User: The target is a bacterial protein of the Trm112 family, possibly a single domain of it, and the binder is a 70-residue minibinder.

Target: MSGLNPELLEILVCPDTRRSLKLADASLVERVNQFIRSGKVTNRGGQKVTEPVDGGLTPEGSGPQLFYPIREEIPVLLVEEGISLESLKD

Starting design: QKSSNSSNEDKIKRAKNLFDEIFKKIQKYMKKKKKKKKGKKEDKELKKLALKYIKALIPQFEIFLEILQQ

Predicted starting complex, target first:
Amino acid sequence: MSGLNPELLEILVCPDTRRSLKLADASLVERVNQFIRSGKVTNRGGQKVTEPVDGGLTPEGSGPQLFYPIREEIPVLLVEEGISLESLKD
Amino acid sequence: QKSSNSSNEDKIKRAKNLFDEIFKKIQKYMKKKKKKKKGKKEDKELKKLALKYIKALIPQFEIFLEILQQ
């Protein structure tokens, strides 16, 4: 099982902006997980993210660059669980 | 009369099935976590996690219905 049912991408939206979502590719997921493992990720709710993600969803189009975790094939589409990709800097 | 009058009902049914898939994944994940630990505190924390994941889905279905009405 490679992850989320792709038909879900036709109906799921960014909980903040209602933008459509796409599945994060493997290189983005690994980059996010590298920052998580280094203890450098705080989500928009102010919580440190300590568990690696299995995947993610990113909004399409113009607007904030956000990453919503997928864990055990469960999309975590809450504004406060979103990770700002712009905040992931060395 | 070529268009399907049940198009919105079919879309609602399909969306319901897709969200039900996620509910089943949540249930599976909770069972997996429960097997690893037993205790009153762990059960309470597990219920909070399940509720969080379920609460994330409610606005998604509401938005879907809202867009469908347009």

What is the site like?

Reply: The target offers a hydrophobic patch around Leu8, Ile11 and Leu12, beside a loop running from Ile74 to Leu78. Charged residues border it, including Glu7, Arg18, Glu72, Glu73 and Glu81. The binder lays two helices across this surface. Nothing here is measured: all structures and effects on binding are computed.

User: Trial 1 changes the binder's Phe19 to His, Glu21 to Phe and Glu66 to Ser. How does it fare?

Reply: It is far less likely to bind, by the model. Phe19 originally rests on target Ile11 and Leu12, Glu21 hydrogen-bonds to Asn5, and Glu66 forms a salt bridge with Arg18. The variant has no reliable pose, and the three mutations cannot be separated.

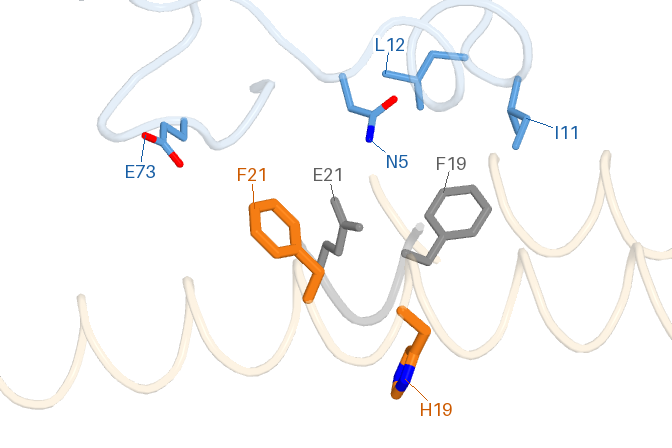
Glu21 to Phe and Phe19 to His near target Asn5, Ile11 and Leu12, with old side chains gray, new ones orange and target residues blue. These views use one predicted model apiece and draw its polar contacts as dashes; the discussion ignores those that don't recur across predictions.

User: Trial 2 tries Lys33 to Arg and Gln60 to Leu.

Reply: This scores far below the starting design and cannot be placed with confidence. Lys33 only grazes target Glu51, whereas Gln60 lies against Leu12 and Leu77 and hydrogen-bonds to the Val13 backbone. Leucine's side chain cannot make that bond, a plausible cost.

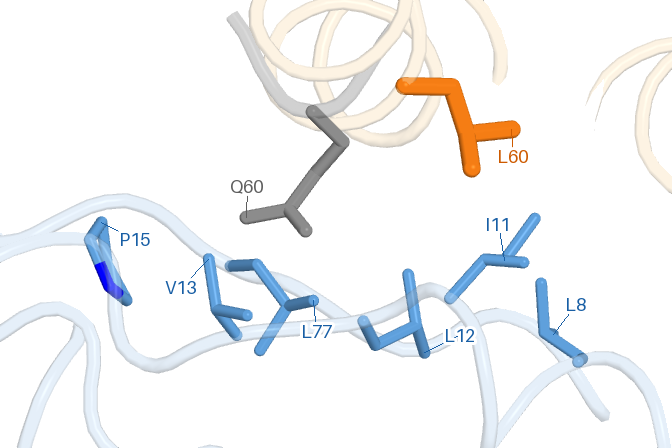
Gln60 to Leu near target Leu12, Val13 and Leu77.

User: What about Phe19 to Asp, Phe64 to Tyr and Glu66 to Asp in trial 3?

Reply: They give a far poorer predicted binder, again without a dependable pose. Both phenylalanines cover target Ile11, where added charge or polarity may fit badly, and aspartate has less reach toward Arg18. Any of these could contribute.

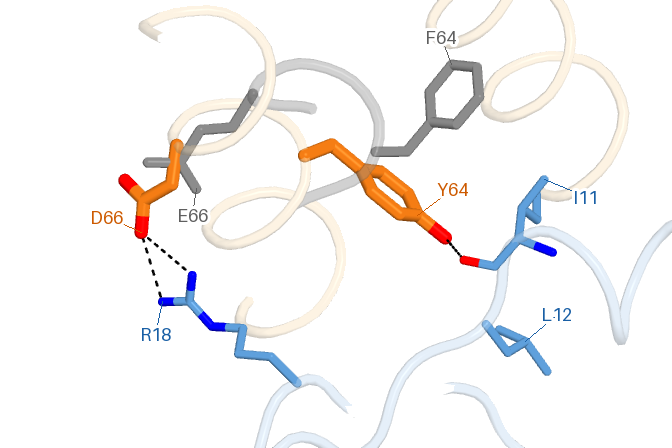
Phe64 to Tyr and Glu66 to Asp near target Ile11, Leu12 and Arg18.

User: Trial 4 is Tyr53 to Arg, in the second helix.

Reply: It scores below the starting design. Tyrosine touches target Ile74 and Val76; arginine keeps Ile74 and hydrogen-bonds to the Arg71 backbone. Other binder residues gain packing, but Tyr29 leaves Ile74 and Lys32 loses its salt bridge with Glu72, which may outweigh the gains.

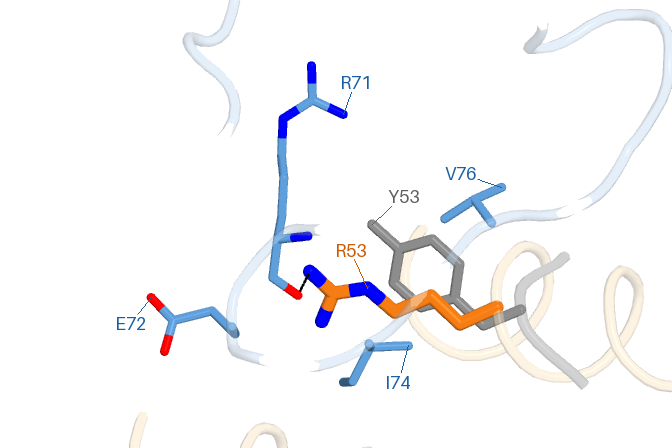
Tyr53 to Arg near target Arg71, Glu72, Ile74 and Val76.

User: And Tyr29 to His, in the first helix, for trial 5?

Reply: That scores about level, so the starting design stays. Either ring sits against target Glu72 and Ile74.

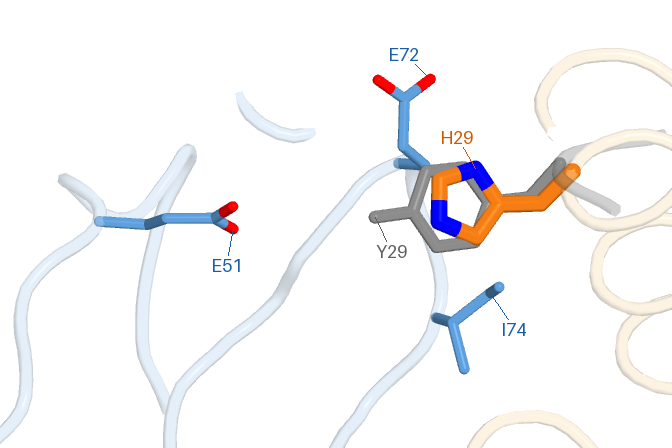
Tyr29 to His near target Glu51, Glu72 and Ile74.

User: Trial 6 pairs Tyr29 to Arg with Glu62 to Met.

Reply: The pair makes a better predicted binder and becomes the working design. Arg29 gives up target Ile74 but forms salt bridges with Glu72 and Glu73 and hydrogen-bonds to the Glu72 backbone. Binder Lys33 also reaches Glu72. Positive charge probably suits this acidic loop, though Met62 may contribute despite having no steady target contact.

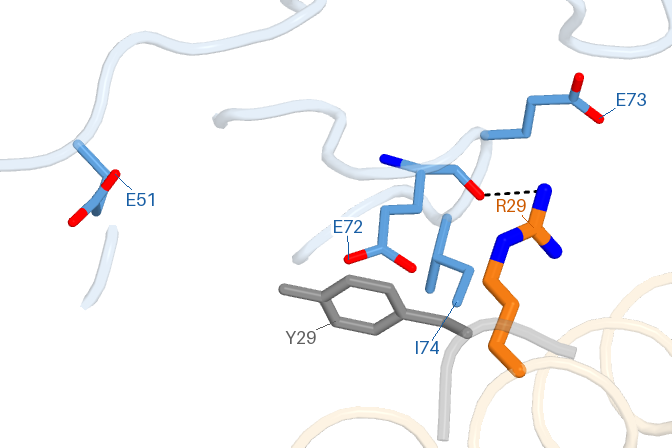
Tyr29 to Arg near target Glu72, Glu73 and Ile74.

User: Trial 7 applies Tyr53 to Arg to that design.

Reply: It scores above the working design and is carried forward. Arg53 keeps tyrosine's contact with target Ile74 and bonds to the Arg71 backbone, as in trial 4, but now also forms a salt bridge with Glu72, taking over from Arg29. Binder Lys25 gains packing on Glu73 and Ile74. The mutation's value evidently depends on its neighbours.

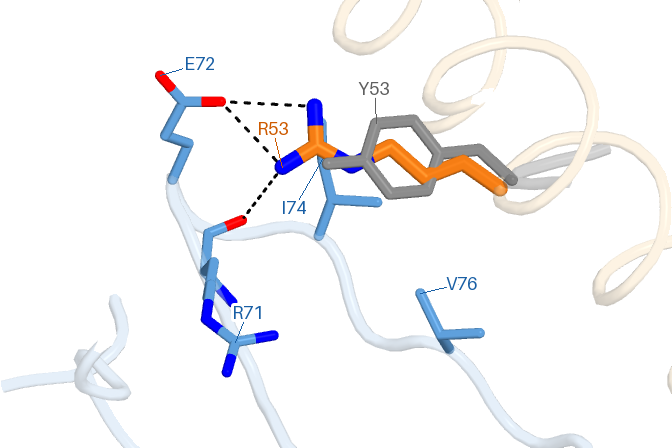
Tyr53 to Arg near target Arg71, Glu72 and Ile74.

User: What does Lys52 to Arg do in trial 8?

Reply: It leaves the design less likely to bind, by the model. Both residues form a salt bridge with target Glu81, but only lysine packs against Val76 and Glu81 here. The broader arginine tip may fit less well.

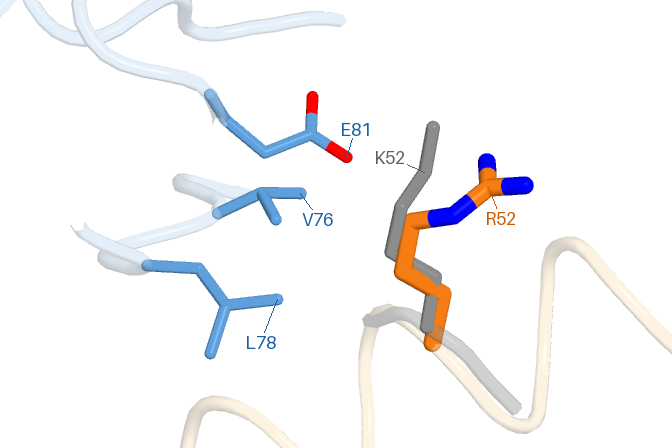
Lys52 to Arg near target Val76, Leu78 and Glu81.

User: Trial 9 combines Lys2 to Asn, Lys32 to Arg and Lys47 to Glu.

Reply: The result is a better predicted binder, and all three enter the working design. Arg32 forms a salt bridge with target Glu72, where Lys32 had no steady contact by this stage. Arg29 trades Glu73 for Glu51 and Glu72 and settles against Ile74. This charge network may explain the gain, but positions 2 and 47, neither in steady contact, could also matter.

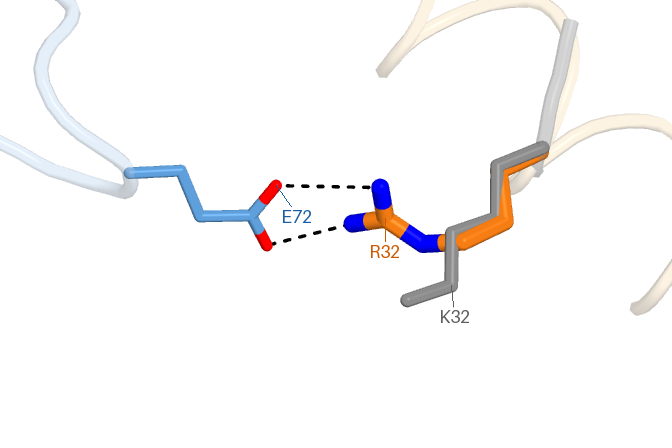
Lys32 to Arg near target Glu72, with the old binder laid onto the new pose.

User: Trial 10 has Lys52 to Arg with Leu57 to His.

Reply: It scores far below the working design. Arg52 exchanges packing on target Leu78 for a salt bridge with Glu81. Leu57 has no steady target contact, while histidine hydrogen-bonds to the Pro75 backbone. Meanwhile binder Ile22 leaves Pro75 and Arg29 loses Glu51 and Ile74, so the new bonds may come at their neighbours' expense.

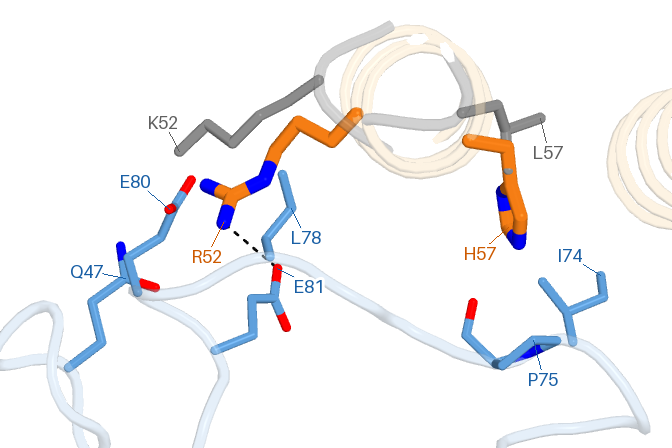
Lys52 to Arg and Leu57 to His near target Pro75, Leu78 and Glu81.

User: In trial 11, Lys28 to Asn joins Lys52 to Arg and Leu57 to His.

Reply: By the model, this is far less likely to bind. Arg52 keeps target Leu78 and adds a salt bridge with Glu81, while positions 28 and 57 have no steady contact before or after. The contacts don't explain the drop.

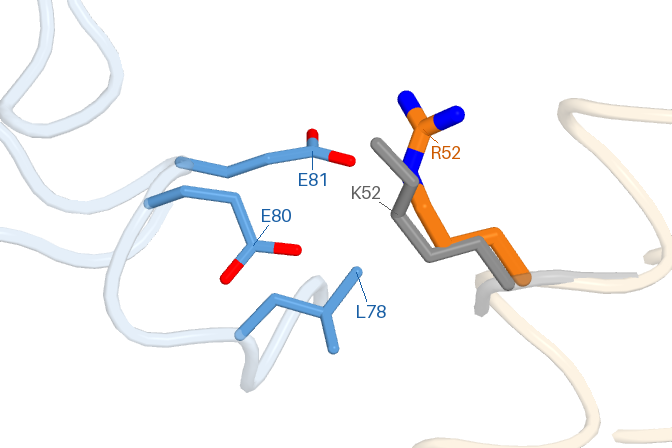
Lys52 to Arg near target Leu78, Glu80 and Glu81.

User: Trial 12 uses Glu42 to Ala with Lys52 to Arg and Leu57 to His.

Reply: This too is a far poorer predicted binder. Position 42 has no steady contact, Arg52 merely brushes target Leu78 and Glu81, and His57 bonds to the Pro75 backbone. Arg29 again loses Glu51 and Ile74, which may add to the cost.

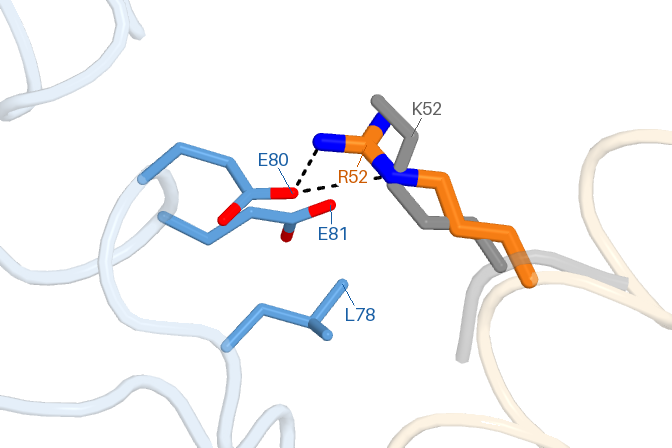
Lys52 to Arg near target Leu78, Glu80 and Glu81.

User: How about Lys33 to Arg alone, in trial 13?

Reply: It is about as likely to bind, by the model, and is not kept. Either residue forms a salt bridge with target Glu51. This points toward Gln60 to Leu as the trouble in trial 2, although the background differs.

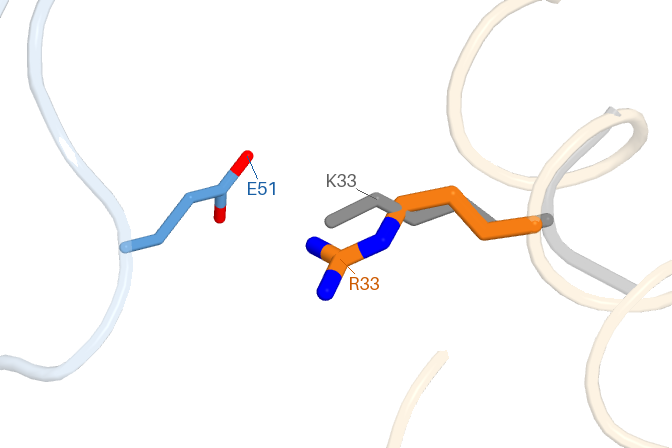
Lys33 to Arg near target Glu51.

User: Trial 14 changes Lys44 to Arg.

Reply: It scores about the same, leaving the working design unchanged. Neither side chain steadily touches the target from this second-helix position.

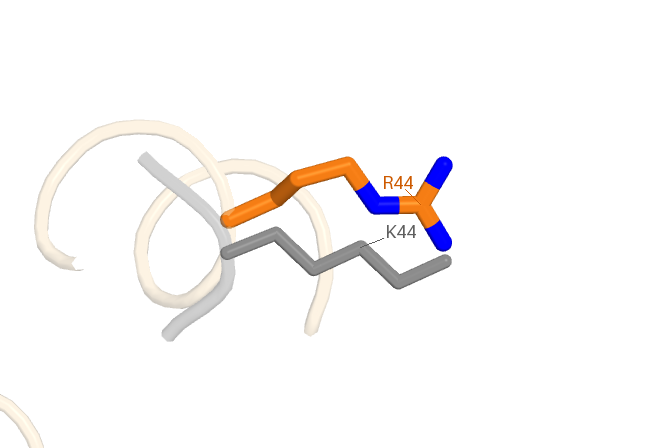
Lys44 to Arg, with no target residue close enough to draw.

User: Trial 15 is Leu57 to His by itself.

Reply: That makes a poorer predicted binder. Histidine only skims target Pro75, and leucine has no steady contact to lose. Leucine might instead support the binder's own fold, though the contacts cannot show that.

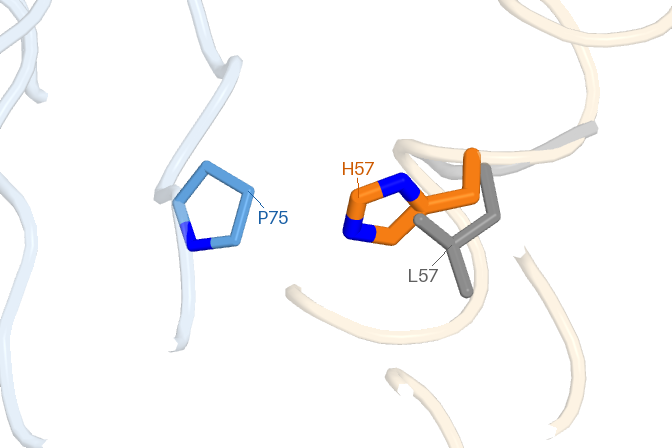
Leu57 to His near target Pro75.

User: What follows from Lys25 to Leu in trial 16?

Reply: It scores far below the working design. Leucine preserves the packing on target Glu73 and Ile74 but cannot form lysine's salt bridge with Glu73. Binder Arg29 and Lys33 also lose Glu51, despite new salt bridges from Lys33 to Glu72 and Lys52 to Glu81. The charge at position 25 appears important.

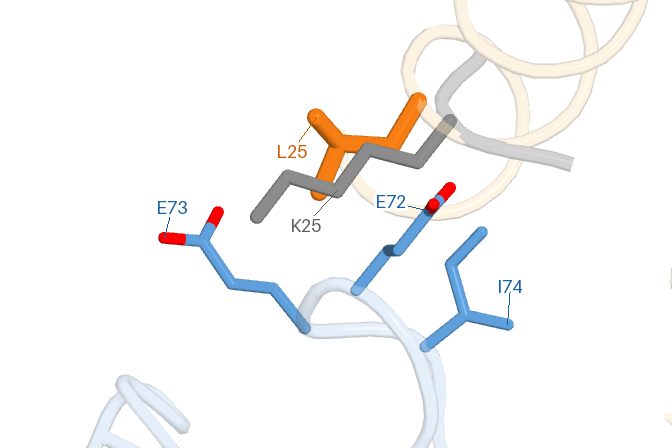
Lys25 to Leu near target Glu72, Glu73 and Ile74.

User: Trial 17 brings Lys34 to Met, Lys36 to Ala and Leu57 to His.

Reply: The design becomes less likely to bind, by the model. Positions 34 and 36 have no steady contact either way, and His57 just grazes target Pro75 and Leu77. The outcome resembles that of His57 alone.

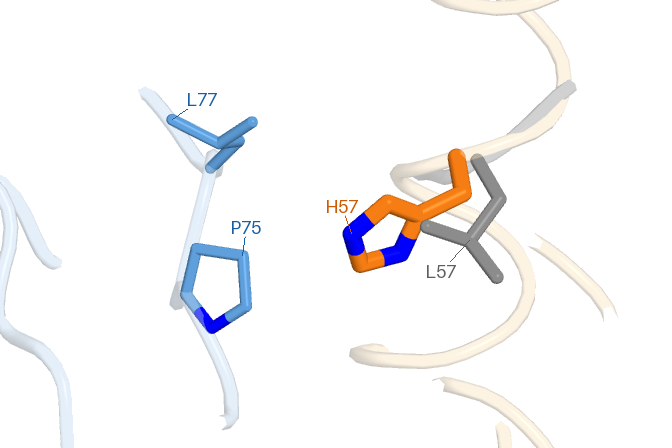
Leu57 to His near target Pro75 and Leu77.

User: Trial 18 changes Leu18 to Lys and Ile22 to Tyr.

Reply: It is a far poorer predicted binder, with no trustworthy pose. Leu18 lies against target Asn5, Glu7 and Leu8, and Ile22 against Leu8 and Pro75. Added charge, added bulk or both may disrupt that packing.

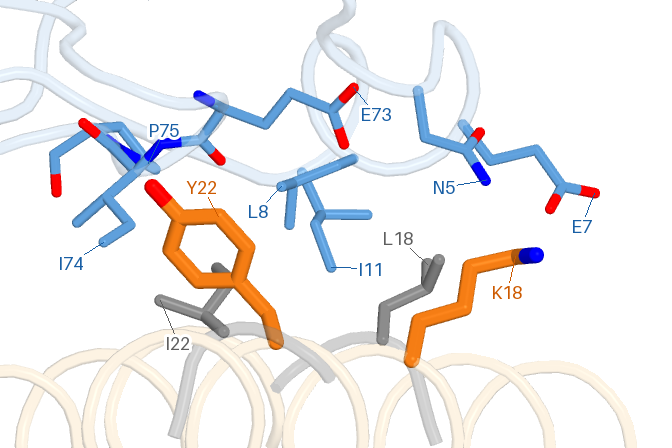
Ile22 to Tyr and Leu18 to Lys near target Glu7, Leu8 and Pro75, with the variant laid onto the earlier design's pose.

User: Which design comes out best overall?

Reply: The one from trial 9, a far better predicted binder than the start, with a confidently modelled interface. It carries Lys2 to Asn, Tyr29 to Arg, Lys32 to Arg, Lys47 to Glu, Tyr53 to Arg and Glu62 to Met.

Final design: QNSSNSSNEDKIKRAKNLFDEIFKKIQKRMKRKKKKKKGKKEDKELEKLALKRIKALIPQFMIFLEILQQ

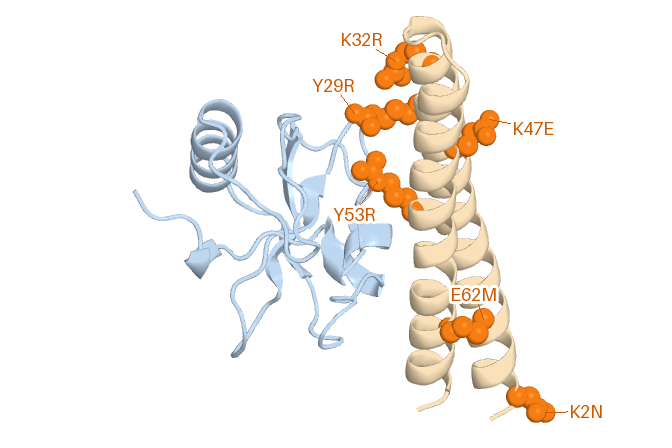
The final complex, with the target pale blue, the binder pale orange and side chains that differ from the start as orange spheres.

User: So what does this target want from a binder?

Reply: The predictions favor a hydrophobic centre with complementary charges around it. Binder Leu18, Phe19, Ile22, Ile26, Ala56, Ile63 and Phe64 cover the target's nonpolar surface, and Gln60 adds a hydrogen bond to the Val13 backbone.

Long, positive side chains suit the acidic rim: binder Lys25 faces Glu73, Arg29 and Arg32 face Glu72, and lysine or arginine at 33 faces Glu51. Arg53, favored only in the design already carrying Arg29 and Met62, ends up against Val76 and Glu81. Binder Arg14 pairs with target Glu7, and binder Glu66 with target Arg18.

The predictions argue against leucine at 25, arginine at 52 and histidine at 57. They also disfavor polar or bulky replacements in the hydrophobic centre and the loss of Gln60, though those were tried only alongside other mutations.